Engineer: What is the target, and where does the binder sit?

Analyst: It is the mRNA interferase RelE/StbE from a Methanofollis species. The site spans a helix, a sheet and nearby loops, mixing charged and hydrophobic side chains. All structures and binding effects here are computed and would need testing in the laboratory.

Engineer: The target sequence is: MIWRIVITPGAERDFTRFQLHEKQRIKNRLYQLAEEPHPRRHLKKLKGHQDSPLYSLRVGRFRILLALEDDTLVIIVIEIGDRRNIYKSY

The starting 66-residue minibinder is: MIAEKNGFKINVDNGKIGEPPDATDEETDEFLDIYYSFVSKKYPDKKISELTDEEMKKAALEFLKQ

In silico complex, binder last:
Amino acid sequence: MIWRIVITPGAERDFTRFQLHEKQRIKNRLYQLAEEPHPRRHLKKLKGHQDSPLYSLRVGRFRILLALEDDTLVIIVIEIGDRRNIYKSY
Amino acid sequence: MIAEKNGFKINVDNGKIGEPPDATDEETDEFLDIYYSFVSKKYPDKKISELTDEEMKKAALEFLKQ
Repeated sequence: MIWRIVITPGAERDFTRFQLHEKQRIKNRLYQLAEEPHPRRHLKKLKGHQDSPLYSLRVGRFRILLALEDDTLVIIVIEIGDRRNIYKSY
Repeated sequence: MIAEKNGFKINVDNGKIGEPPDATDEETDEFLDIYYSFVSKKYPDKKISELTDEEMKKAALEFLKQ
């Protein structure tokens, strides 16, 4: 069973700051996750809202914030954080 | 605009979190738990994935006042 990846406008904006090889590495990991019948096994659950829990996925220095929609089998990419500062400041 | 709380940077314009380079994965996850729990309590009827940049900005500003 294959999950569909949906990238929010906010996460699309995060991608604009990354180099091509970094984007590809993140996308490859997301595609691997989407092939899993039980993707939560590879994710850390964040405590957030009980009705809409969030999950964290680490890819190298990047942290990816996800939501999962079980009814439609959709993995929603909400935010991609970089271990370095959000902007190019020191 | 970038603000900072507990060593983590917050982009006030969209509520996104920047990790410090020396934070452990555990420290980062703990901060994210605190932050997104706060956001969820501010918007109890919406999923985090549904929040607009403006809603996230308001949550970030309020979080920084704590």

The first variant has T28I and L61E. Binder T28 grazes target R58 and R63, while L61 has no lasting contact. What happens?

Analyst: The modelled interaction is essentially unchanged, so the starting design remains the running best. I28 rests against target R63 without evident benefit, and E61 makes no stable contact.

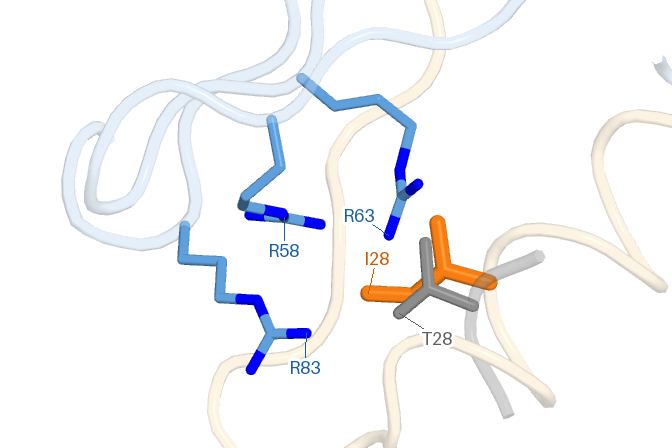
T28I near target R58, R63 and R83, with the old side chain gray, the new one orange and target residues blue. Here and below, any dashes link polar atoms that lie close in one sampled model; the text follows the consensus of the predictions, so the two can differ.

Engineer: What about K16R? This strand lysine hydrogen-bonds to the backbone of target G10, lies against E79 and forms a salt bridge with D14.

Analyst: The substitution is expected to enhance affinity and is carried forward. R16 keeps those contacts and also bonds to the target's I78 backbone, probably because its guanidinium group can serve more acceptors.

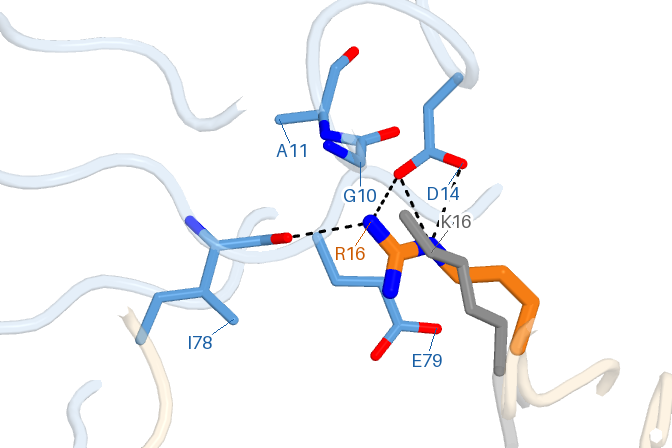
K16R with target G10, D14, I78 and E79.

Engineer: And R16K with E19F? R16 has the contacts just described; loop residue E19 pairs with target R63 and touches R83.

Analyst: The modelled interaction gets weaker. K16 loses the bond to target I78, and F19 lies against the arginines without balancing their charge. Either could be responsible.

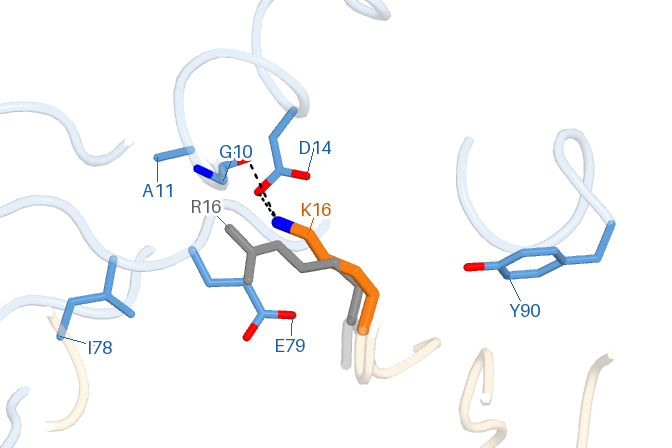
R16K with target G10, D14, I78 and E79.

Engineer: Next come I17V and K47M. Binder I17 makes backbone hydrogen bonds to target R63 and E79, and binder K47 pairs with target E69.

Analyst: This variant is expected to be a weaker binder. V17 only brushes target E79, and neutral M47 touches E69 without a salt bridge, so polar anchoring seems to suffer at both places.

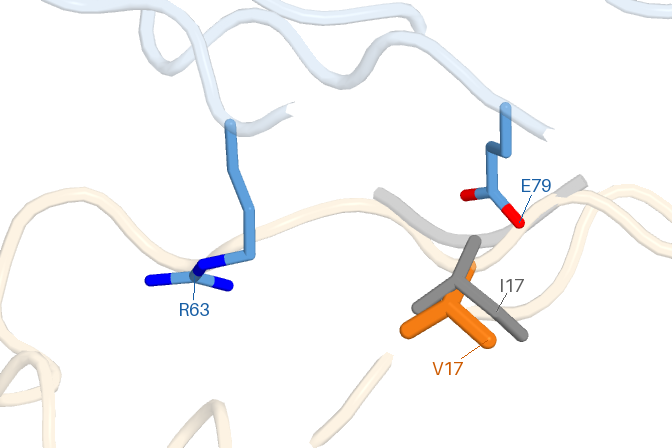
I17V beside target R63 and E79.

Engineer: How do E19S and D25E fare? E19 pairs with target R63, and helix residue D25 with R58 and R83.

Analyst: They are expected to reduce affinity. E25 keeps both salt bridges, but S19 makes none, and binder I17 loses its backbone bonds. That suggests a cost to removing the acid at 19, though neither substitution is isolated.

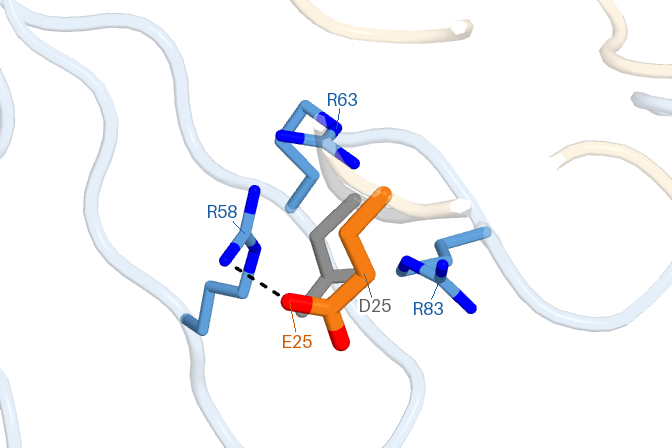
D25E among target R58, R63 and R83.

Engineer: What of I2A with R16E? I2 leans on target Y87, while R16 engages G10, D14, I78 and E79.

Analyst: Predicted affinity holds about level, and the running best stays. A2 loses contact. E16 sits near the like charges of target D14 and E79 but pairs with R13 and R17, which may compensate.

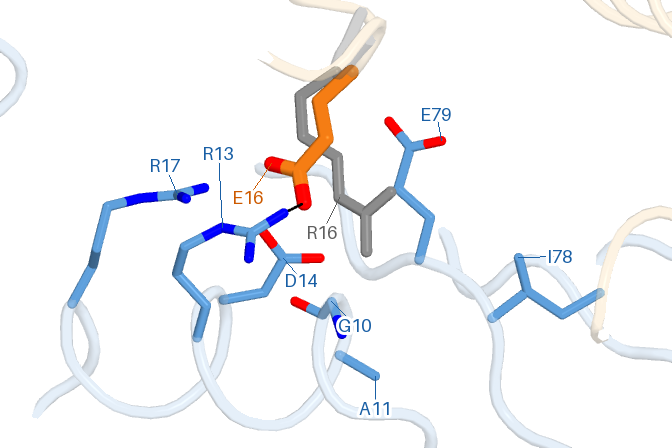
R16E with target R13, D14, R17 and E79.

Engineer: Now take I2F and N11R. On the binder's strands, I2 rests on target Y87 and N11 skims it.

Analyst: Here the modelled interaction gets weaker. R11 settles against target Y87, but F2 hardly reaches it. Binder R16 loses packing on target D14 and E79 and approaches positively charged R13, so the strands may sit less well.

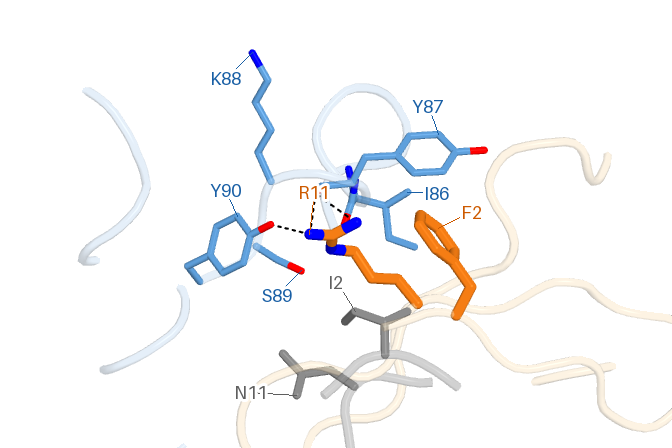
N11R and I2F near target I86, Y87 and Y90, with the old binder laid onto the new pose.

Engineer: And K9Y with G18Q? Strand residue K9 lies against target Y87, and G18 grazes R63 and Y87.

Analyst: The result is expected to be a stronger binder and becomes the running best. Y9 retains the contact with target Y87, while Q18 hydrogen-bonds to N85 and the D82 backbone. Its amide plausibly ties down a loop that glycine cannot reach.

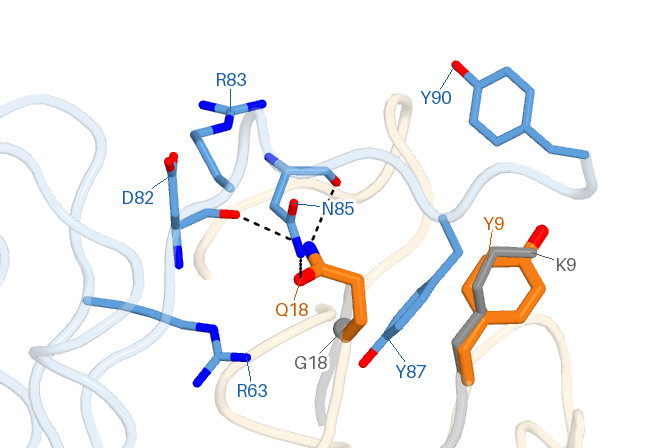
G18Q and K9Y near target D82, N85 and Y87.

Engineer: What follows from N6G and Q18G? N6 has no stable target contact, and Q18 makes those loop bonds.

Analyst: The pair is expected to reduce affinity. G18 loses the bonds and G6 adds no contact. This points to the glutamine, although glycine at 6 could also loosen the binder's strand.

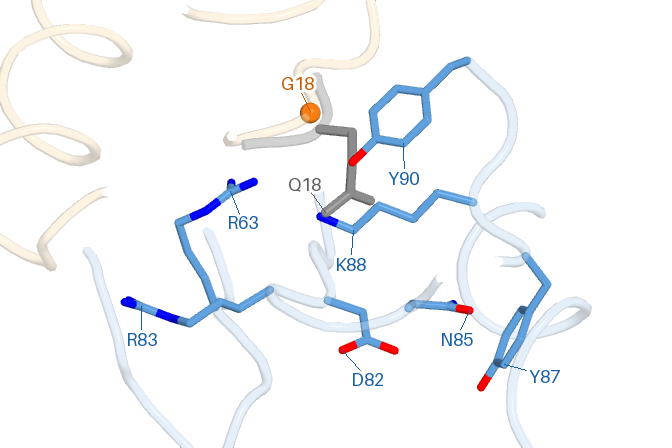
Q18G near target D82, N85 and Y87.

Engineer: Consider N11Y and L32M. N11 skims target Y87, and helix residue L32 sits against R63.

Analyst: The modelled interaction gets stronger, and both substitutions are kept. Y11 meets target Y90, and M32 reaches L46 and L65. An aromatic partner and a flexible side chain among leucines could both improve burial.

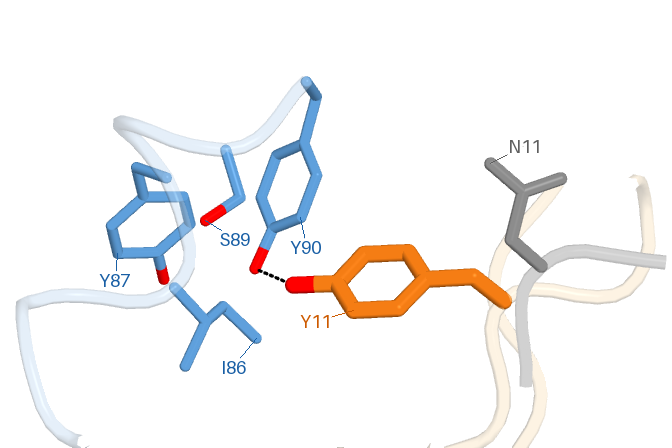
N11Y near target I86, Y87 and Y90.

Engineer: What about Y11N and R16K together? Y11 touches target Y90, while R16 bonds to G10, D14 and I78.

Analyst: That variant is expected to be a much weaker binder. N11 makes no lasting contact, and K16 again lacks the bond to target I78. The two losses probably add up.

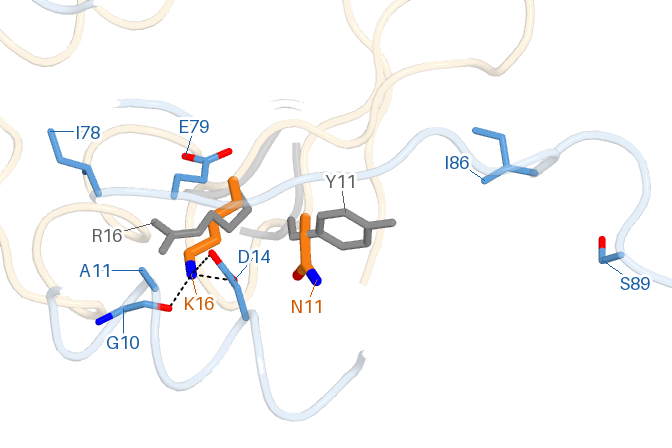
R16K and Y11N with target G10, D14, I78, E79 and I86.

Engineer: And I2M with R16L? I2 only brushes target I86, and R16 holds the same polar network.

Analyst: The modelled interaction gets far weaker. M2 fits against target I86, but L16 lies on D14 and E79 with no hydrogen bond or salt bridge. Covering those acids with hydrocarbon is the likely penalty.

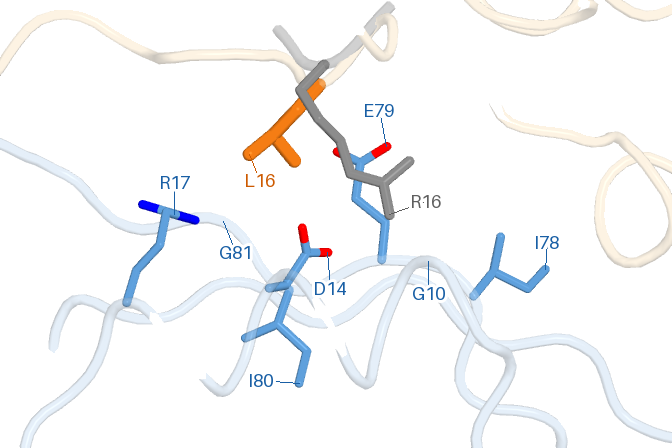
R16L with target G10, D14, I78 and E79.

Engineer: On the binder's first helix, what do D29Y and D33E do? D29 pairs with target K44 and R58 and touches L46. D33 touches target L46 and bonds to the K47 and G48 backbone.

Analyst: They are expected to enhance affinity, giving a new running best. Y29 gives up the salt bridges but lies along target K44 and L46, whose hydrocarbon may suit a ring. E33 keeps the bond to target K47, and binder R16 and E19 gain salt bridges to target E79 and R83. The credit cannot be divided.

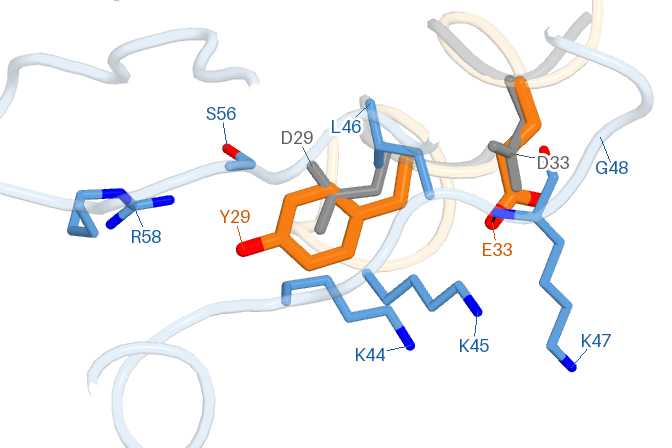
D33E and D29Y with target K44, L46, K47, G48 and R58.

Engineer: Then Y11L and Y36N? Y11 now rests on target Y87 and bonds to its backbone. Helix residue Y36 covers target L54 and L65 and bonds to E79.

Analyst: These are expected to reduce affinity sharply. L11 still touches target Y87, and N36 only L54. Both hydrogen bonds vanish, suggesting that tyrosine's combination of ring and hydroxyl matters at one or both positions.

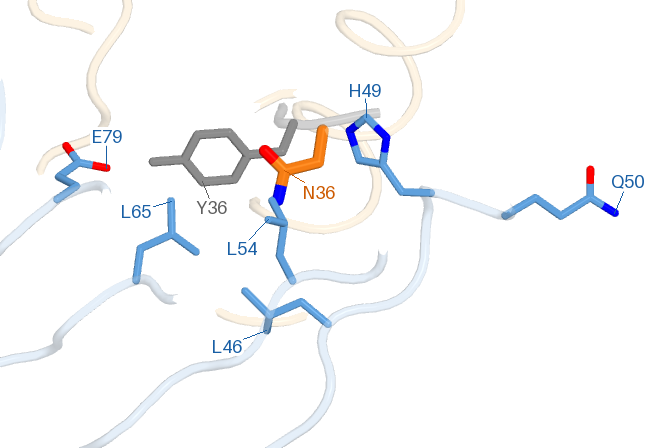
Y36N with target L54, L65 and E79.

Engineer: How about E19Q and E33L? E19 pairs with target R63 and R83; E33 touches L46 and bonds to the target's K47 backbone.

Analyst: The variant is expected to be a far weaker binder. Its placement is too uncertain to read contacts from, so the loss of two acids facing a basic surface is only a possible explanation.

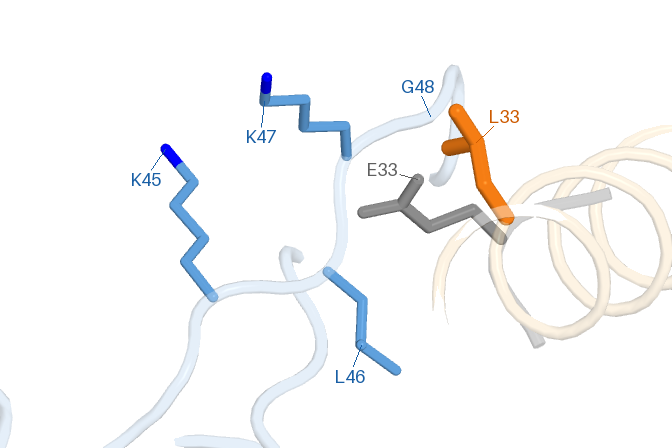
E33L near target L46, K47 and G48, with the variant laid onto the earlier design's pose.

Engineer: What does E26Y do alone? This helix glutamate has no lasting target contact.

Analyst: The modelled interaction gets weaker. Y26 makes no stable contact either, and binder R16 shifts its bonding, trading target E79 for I78. Direct contacts don't explain the result.

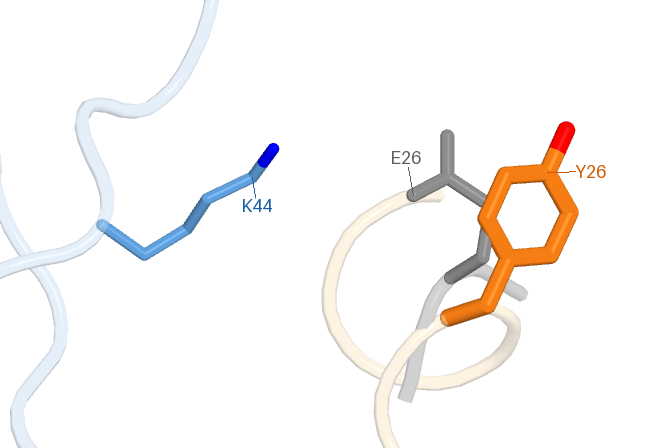
E26Y near target K44.

Engineer: And R16T with S40Q? R16 pairs with target D14 and E79 and bonds to G10; S40 has no stable contact.

Analyst: This is expected to be a weaker binder. T16 hydrogen-bonds to target D14, but the salt bridges and its G10 bond disappear, while Q40 adds no contact. Short, neutral threonine probably replaces too little of the network.

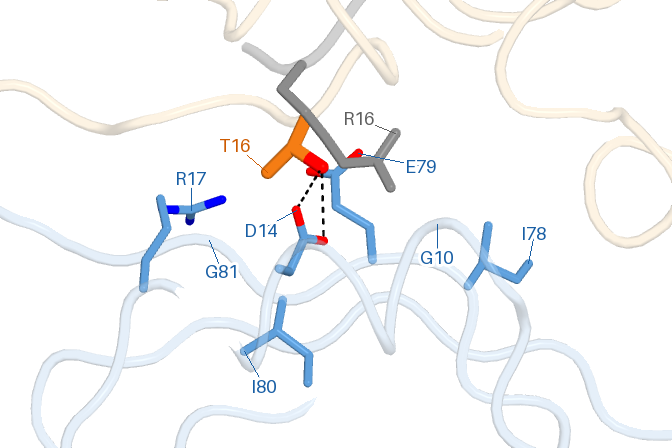
R16T with target G10, D14 and E79.

Engineer: What about Y11S and K46N? Y11 packs and bonds at target Y87, whereas binder K46 has no lasting contact.

Analyst: The modelled interaction gets much weaker. Neither new residue holds on to the target, and binder Q18 loses its bond to target D82. Losing the tyrosine is the likelier cause, though it is not isolated.

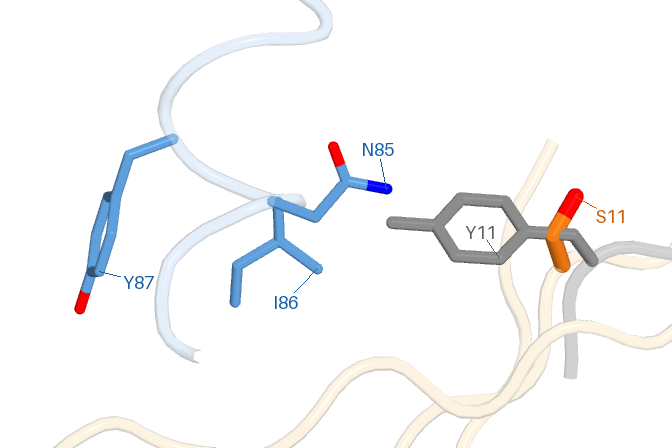
Y11S near target N85, I86 and Y87.

Engineer: Which design is best overall?

Analyst: The one carrying K9Y, N11Y, K16R, G18Q, D29Y, L32M and D33E. It is expected to be a much stronger binder than the start, with a confidently predicted interface.

Its sequence is: MIAEKNGFYIYVDNGRIQEPPDATDEETYEFMEIYYSFVSKKYPDKKISELTDEEMKKAALEFLKQ

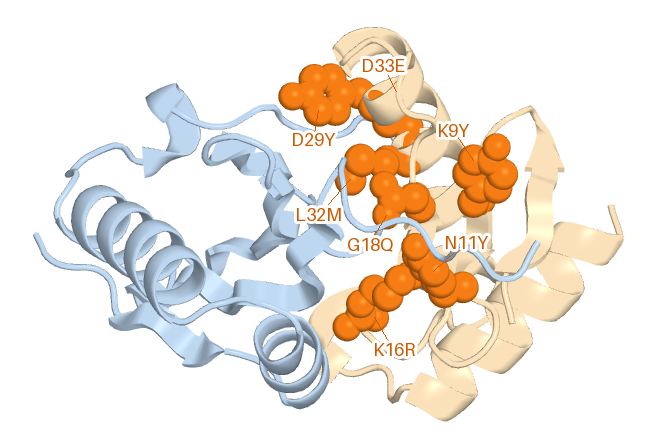
The final complex, with the target pale blue, the binder pale orange and side chains that differ from the start as orange spheres.

Engineer: So what does this target want from a binder?

Analyst: On the binder's strands, the predictions favor tyrosine at 11 against target Y87, arginine at 16 beside D14 and E79, isoleucine at 17 by R63, and glutamine at 18 for the D82 loop. Acids at binder 19 and 25 suit the target's R58, R63 and R83.

Along the helix, they favor Y29 and M32 over target L46, E33 at the target's K47 backbone, and Y36 spanning L54, L65 and E79. Binder K47 and D53 pair with target E69 and R13, while binder I48 and S49 cover target L54, I76 and I78.

They argue against neutral residues at 16 or 19, glycine at 18, and replacing the tyrosines at 11 and 36, though that evidence comes from paired substitutions. Glutamate at 16 appears tolerated, probably because it finds other partners. Even a position without contacts, such as 26, is not necessarily free to change.